Design review of a minibinder against an Archangiaceae inclusion body protein

The starting design was a 63-residue, three-helix minibinder that sat against strands and loops of an inclusion body protein from Archangiaceae, with its first and third helices making nearly all the contact.

Target sequence, possibly one domain of the protein: MSSTDPFIDILTVIDAKSLLKDYASKPGTKGSPTNLGGNASKYVYMLVKRGEANNMEAQDELSVAVKTSDTIRWRAASLTLNTGPSTLLYQMNVSAGGNDITTPAPYEAAIKIPTPVINGNNVTSIGSQPYKDFYFQSTARYPGQVTYQLYFMLVDDQGNPVGYFYWDPFLTITQS

Starting binder sequence: DIFQEIFQLMMYAFSIMGGDDKEKEKAFQEALLKQLKKSKDDGDSDEEVIEKALKLAAKYINQ

Co-folded model of the target and the binder:
Amino acid sequence: MSSTDPFIDILTVIDAKSLLKDYASKPGTKGSPTNLGGNASKYVYMLVKRGEANNMEAQDELSVAVKTSDTIRWRAASLTLNTGPSTLLYQMNVSAGGNDITTPAPYEAAIKIPTPVINGNNVTSIGSQPYKDFYFQSTARYPGQVTYQLYFMLVDDQGNPVGYFYWDPFLTITQS
Amino acid sequence: DIFQEIFQLMMYAFSIMGGDDKEKEKAFQEALLKQLKKSKDDGDSDEEVIEKALKLAAKYINQ
């Protein structure tokens, strides 16, 4: 069962179409990304897998509760998943509580993901396709609160970066 | 079509976070299709569709 799973998986879902539309005049650059600040809750949703309480909120303080020794993996996806604007996490910074986690680092793995088989207006079965799973990973070391920044880019369907953004969620670490 | 996009996204989320339980995956797929149809019939806003789908996914992933 999930109670023995050593990983805390966080999937950040971004409404990339709305974000790009609303921030057309402030798309940012990689060196000077646009801070979403309190507006993050309009575009960003966090889904958290864990054996303990989930404190994900669609608010300006997105907090995830973990235990010491948990390994945390951060992923991102756009609502469109593969068409229109795509999302890529490209950097994490830790602005407070950095001694309480290992330095977040990027990883990738080859997996297969489900794809719908569509007949007319219905999904009739599930196929699969190869996918390169990409995430940042860190391990919780000590109790405390960690403030970090997730940096992501939006990429159009031709592979061109079209915006650079960040926001600052929290981890709350308690003793296991 | 937001319903189709949400279906694909939630099945993706389940594939990476939901474990390797095929019966749970089928149950989630069925529940998700039912929820999306209800949202369509009820005229839910895009935000409501997303939030309800995410809550359903979290429920099944964390069982």

On binder helix 1, Leu9 lay against target Val13, Leu79 and Leu81, Tyr12 met target Leu81, Ile113 and Tyr131, and Met17 reached the strands around target Leu11 and Leu47. On helix 3, Ile50, Glu51 and Leu54 gathered around target Tyr45, while Asn62 hydrogen-bonded to the backbone of target Val48 and Arg50.

All structures and binding outcomes described here were computed, and none was measured. Each mutant was made from, and compared with, the best design at that point, called the template.

As for S15F, the binder was predicted to end up binding far worse. Ser15, on helix 1, had rested against target Pro114, and with phenylalanine there the binder could not be placed reliably. The space beside the proline was probably too tight for an aromatic ring.

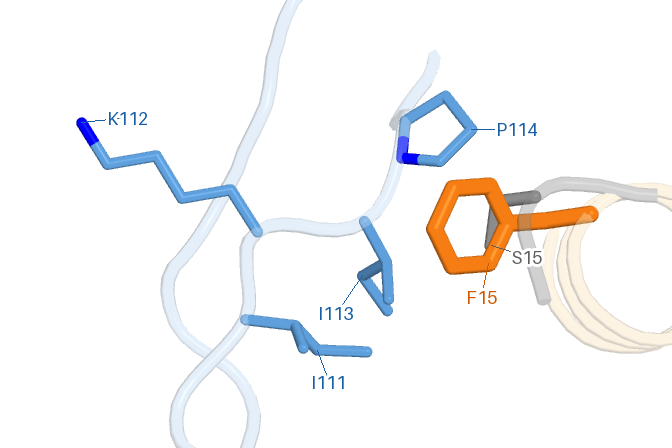
S15F, with the old side chain in gray, the new one in orange, and target Ile111, Lys112, Ile113 and Pro114 in blue. Only one of the repeated predictions is pictured each time, with dashes for its possible hydrogen bonds; the discussion ignores those that don't recur across predictions.

When L54Q was made, binding was expected to be much poorer. Leu54 on helix 3 had covered target Tyr45 and Leu47, and the mutant had no well-defined binding mode. Glutamine likely brought an amide that needs hydrogen bonds into a largely nonpolar contact.

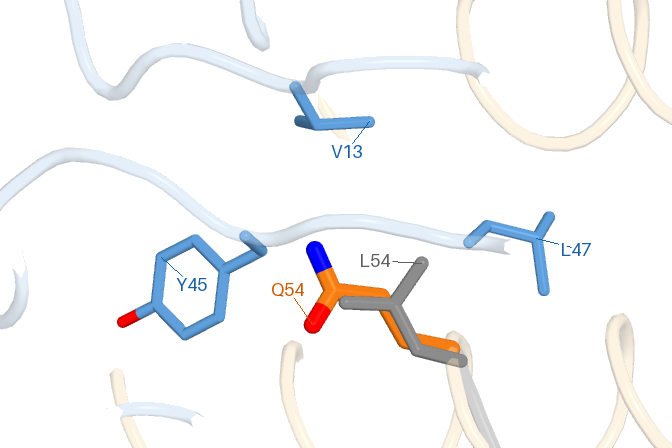
L54Q, laid onto the template's pose, with target Val13, Tyr45 and Leu47.

After L9R+E51M, the predicted affinity was far lower. Binder Leu9 had occupied the patch of target Val13, Leu79 and Leu81, and binder Glu51 had leaned on target Tyr45. No dependable complex emerged. Burying arginine's charge among aliphatic residues was a plausible cause, although the pair did not separate the two changes.

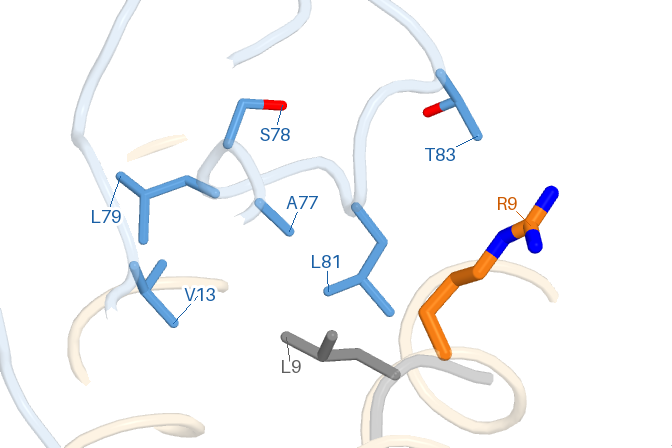
L9R with target Val13, Leu79, Leu81 and their neighbours.

The computed effect of M11W, judged against the template, was a large reduction in binding. Met11 on helix 1 had made no lasting contact with the target, yet tryptophan left the binder's placement uncertain. The contacts did not explain this, though the bulky ring may have crowded the interface or the binder's own helices.

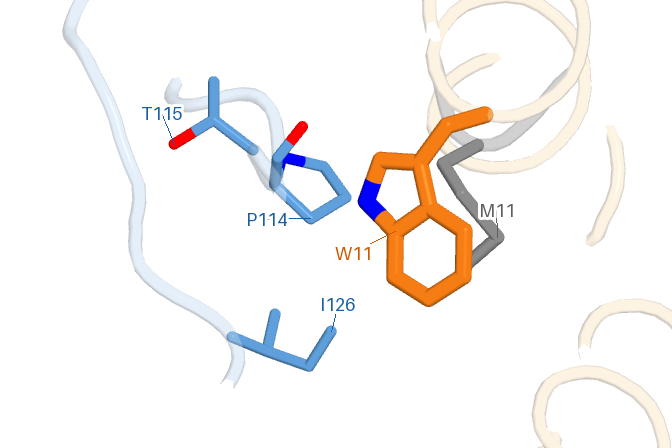
M11W with target Pro114, Thr115 and Ile126.

In the Q8R mutant, modelled recognition of the target was poorer than in the template. Gln8 on helix 1 had lain against target Pro116, and the arginine version gave no trustworthy arrangement. A longer, positively charged side chain apparently suited this spot less well than a neutral amide.

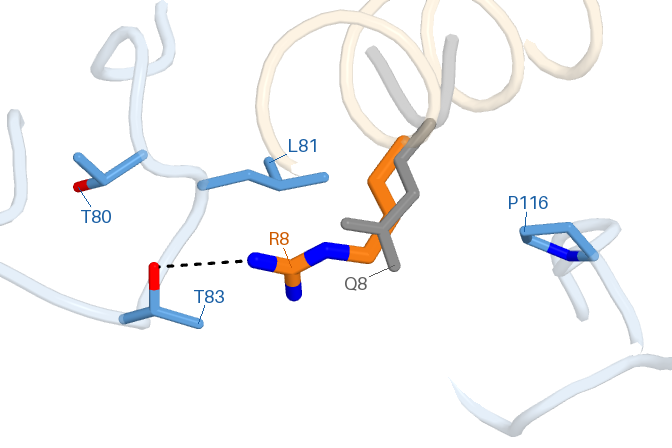
Q8R with target Thr80, Leu81, Thr83 and Pro116.

With Q29H+I61L, the design was predicted to rank below the template as a binder. On helix 2, Gln29 had grazed target Ile126, whereas His29 held no stable contact. On helix 3, Leu61 kept the contact that Ile61 had made with target Lys49 and added target Leu47. These contacts did not clearly explain the decline, and neither change could be blamed alone.

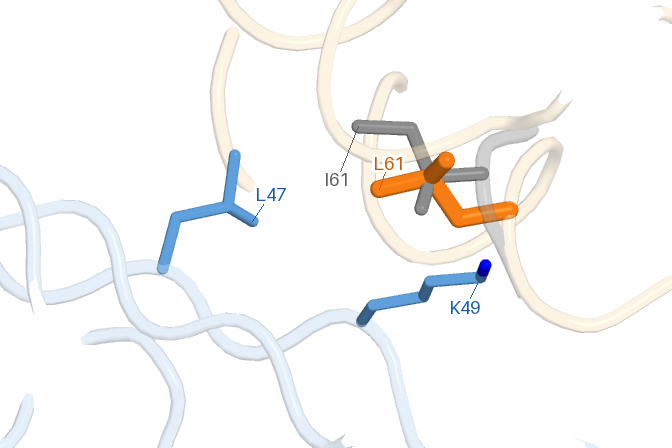
I61L with target Leu47 and Lys49.

As for I50Y, the binder ended up with far worse predicted binding. Ile50 on helix 3 had bridged target Tyr45 and Leu79, and the mutant found no convincing position on the target. Tyrosine's long, rigid ring and polar hydroxyl probably fitted badly where a compact aliphatic group had sat.

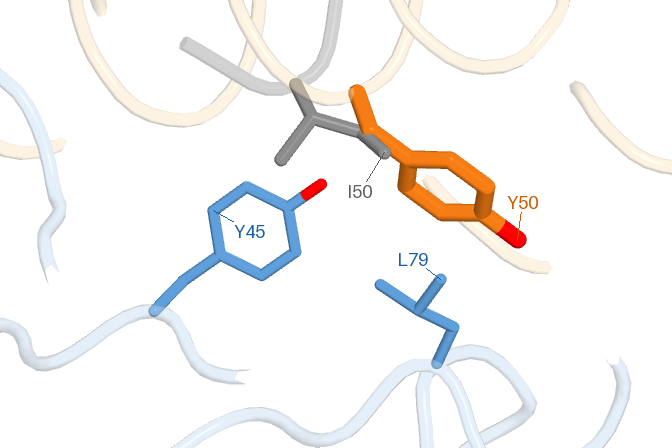
I50Y with target Tyr45 and Leu79.

When L9M was made, binding was expected to be far poorer. The packing of binder Leu9 against target Val13, Leu79 and Leu81 gave way to an ill-defined complex. Methionine is also nonpolar but is unbranched and more flexible, which suggested that this patch depended on leucine's shape as well as its hydrophobicity.

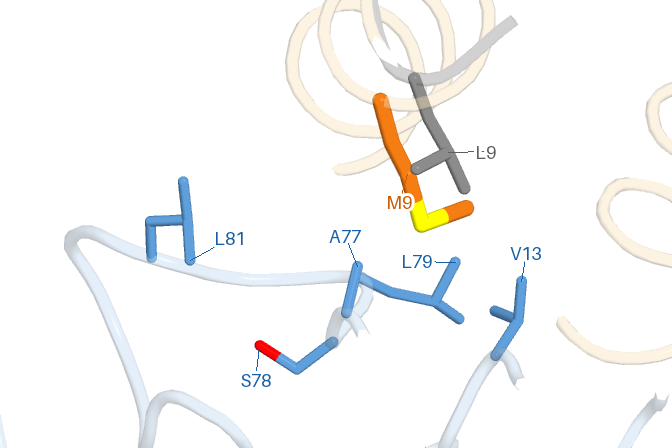
L9M with target Val13, Ala77, Ser78, Leu79 and Leu81.

After L9H, the computed affinity was much lower. Histidine offered the same aliphatic target patch a flat, polar ring, and the binder again lacked a reliable placement. The result agreed with the methionine and arginine mutants in pointing to a close fit around binder Leu9.

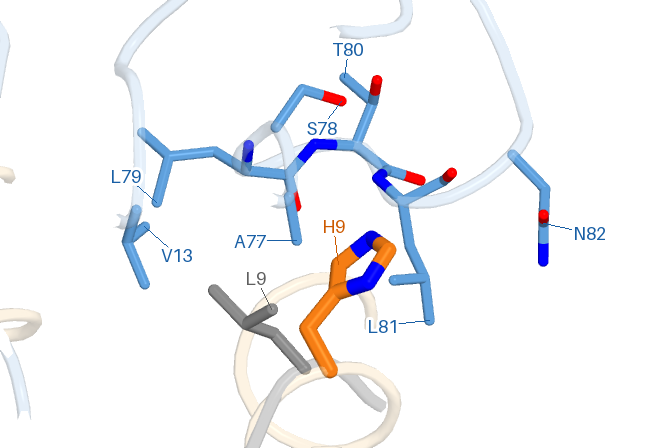
L9H, laid onto the template's pose, with target Val13 and the stretch from Ala77 to Asn82.

The predicted effect of E51D on binding was a reduction. Glu51 on helix 3 had lain against target Tyr45, and with aspartate the complex became uncertain. Since the charge was unchanged, glutamate's extra methylene probably mattered, either for reaching the ring or for stabilising the helix.

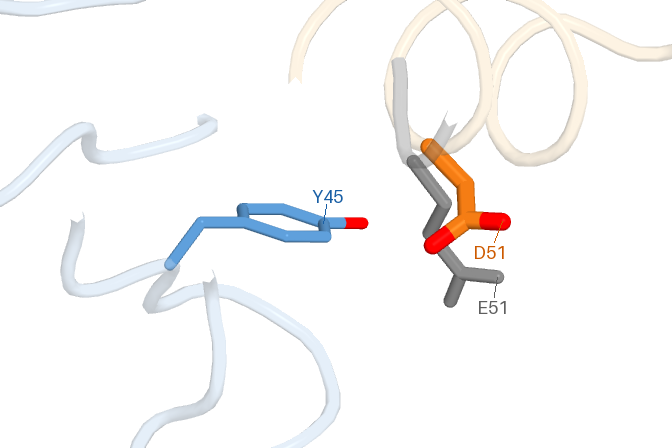
E51D with target Tyr45.

In the M17D mutant, modelled recognition of the target was far poorer. Binder Met17 had nestled among target Asp9, Leu11, Leu47, Val48 and Lys49, with a backbone hydrogen bond to Lys49. The mutant had no credible bound arrangement. Aspartate likely left the site underfilled while putting a negative charge near the target's leucines and Asp9.

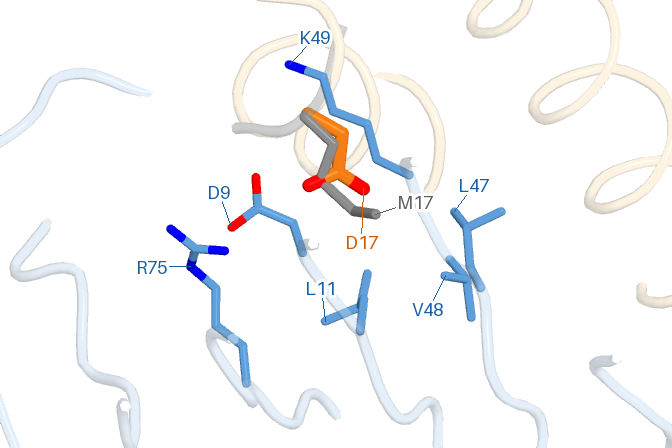
M17D, laid onto the template's pose, with target Asp9, Leu11, Leu47, Val48, Lys49 and Arg75.

With E47K, the design was predicted to rank above the template as a binder. Glu47 on helix 3 had only brushed target Tyr45, whereas Lys47 formed a hydrogen bond to it. Lysine's longer reach and donor amine probably allowed this without disturbing the packing around the ring. This mutant replaced the starting design as the template.

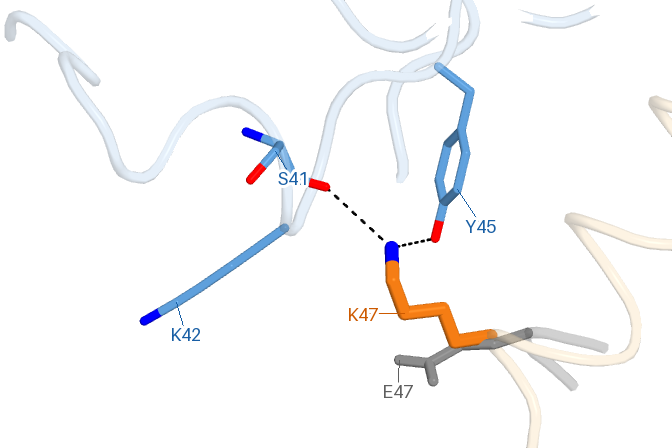
E47K with target Ser41, Lys42 and Tyr45.

As for E5D+Q8N, the binder was predicted to end up binding better. Both changes shortened a helix 1 side chain while keeping its functional group. Glu5 had formed a salt bridge with target Lys17, and Asp5 instead settled against target Thr80. Gln8 only skimmed target Leu81 in this template, as did Asn8, and binder Lys47 gained packing against target Tyr45. The shorter residues may have seated the helix more comfortably beside the target loop, but neither could be credited alone. Both were carried forward with E47K.

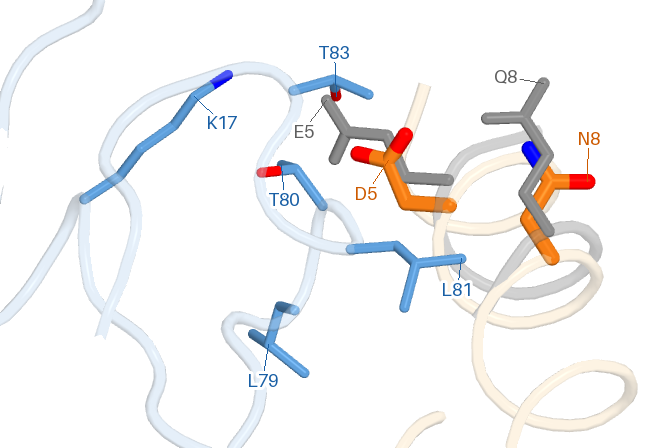
E5D+Q8N with target Lys17, Leu79, Thr80, Leu81 and Thr83.

When D5I was made, binding was expected to be much poorer. Binder Ile5 touched target Thr80 just as Asp5 had, but on helix 3 Ala57 lost its contact with target Leu47. The local contact did not explain so large a drop. A branched, nonpolar residue may have shifted the binder, or the negative charge shared by aspartate and glutamate may have mattered.

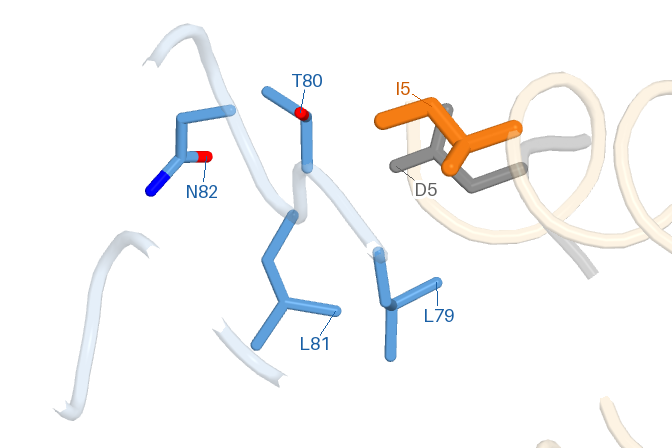
D5I with target Leu79, Thr80, Leu81 and Asn82.

After E25M, the predicted affinity was higher. Glu25 on helix 2 had made only glancing contact with target Pro114. Met25 lay against both Pro114 and Ile126 of the target, and binder Ser15 gained contact with target Ile113. A flexible, uncharged side chain probably matched this nonpolar surface better than a carboxylate did. The change joined the template.

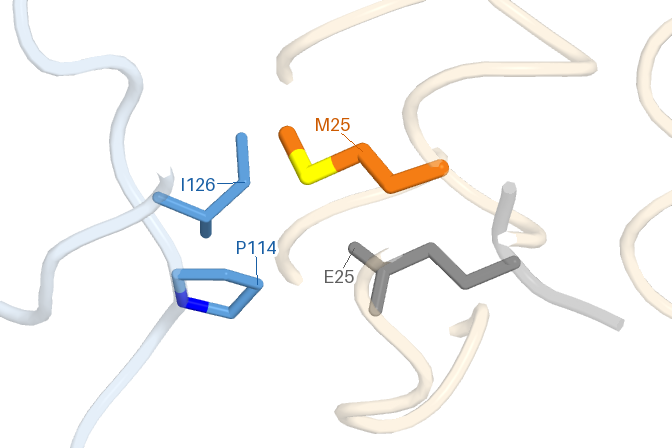
E25M with target Pro114 and Ile126.

The computed effect of M25L, judged against that template, was a reduction in binding. Binder Leu25 kept target Pro114 but no longer reached Ile126, and binder Ile61 lost its contact with target Leu47. Hydrophobicity alone seemed insufficient, with methionine's length needed to span the proline and isoleucine. Met25 was retained.

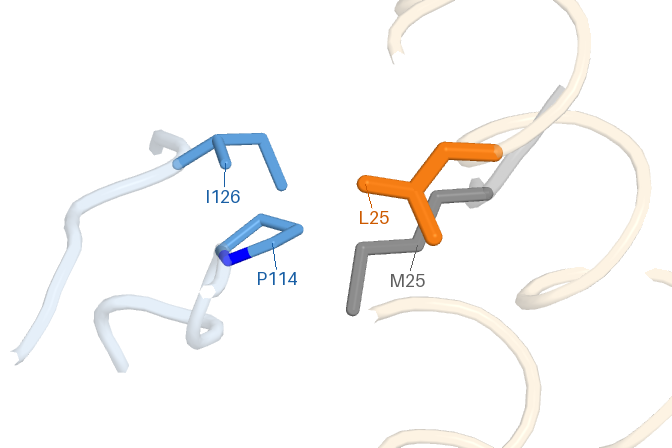
M25L with target Pro114 and Ile126.

The best design overall carried E5D+Q8N+E25M+E47K. Its predicted binding was far better than that of the starting design, and its interface was modelled with confidence.

Final binder sequence: DIFQDIFNLMMYAFSIMGGDDKEKMKAFQEALLKQLKKSKDDGDSDKEVIEKALKLAAKYINQ

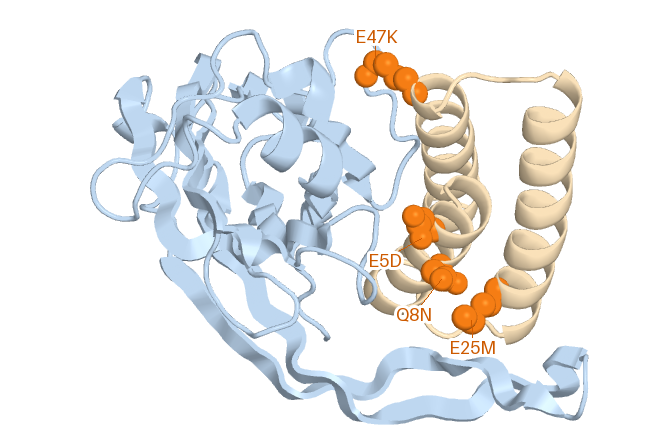
The whole final complex, with the target in pale blue, the binder in pale orange and the side chains that differ from the start as orange spheres.

Against this target, the predictions favored a closely fitted nonpolar core. On the binder, that meant leucine at position 9 for target Val13, Leu79 and Leu81, methionine at 17 for the site around target Leu11 and Leu47, and Ile50 and Leu54 beside target Tyr45. Binder Tyr12 and Ile16 against target Tyr131, and Asn62 bonded to the target backbone, also belonged to the final interface but were never varied.

Around that core, the predictions favored side chains of suitable length. Binder Lys47 hydrogen-bonded to target Tyr45 and the backbone of Ser41, Glu51 reached target Tyr45, Met25 spanned target Pro114 and Ile126, and the small Ser15 fitted beside target Ile113 and Pro114. The short, polar Asp5 and Asn8 were favored as a pair. The changes to avoid, by the same predictions, were polar or charged residues at binder positions 9, 17 and 54, even methionine at 9, aromatic bulk at 11, 15 and 50, arginine at 8, isoleucine at 5, and shorter side chains at 25 and 51.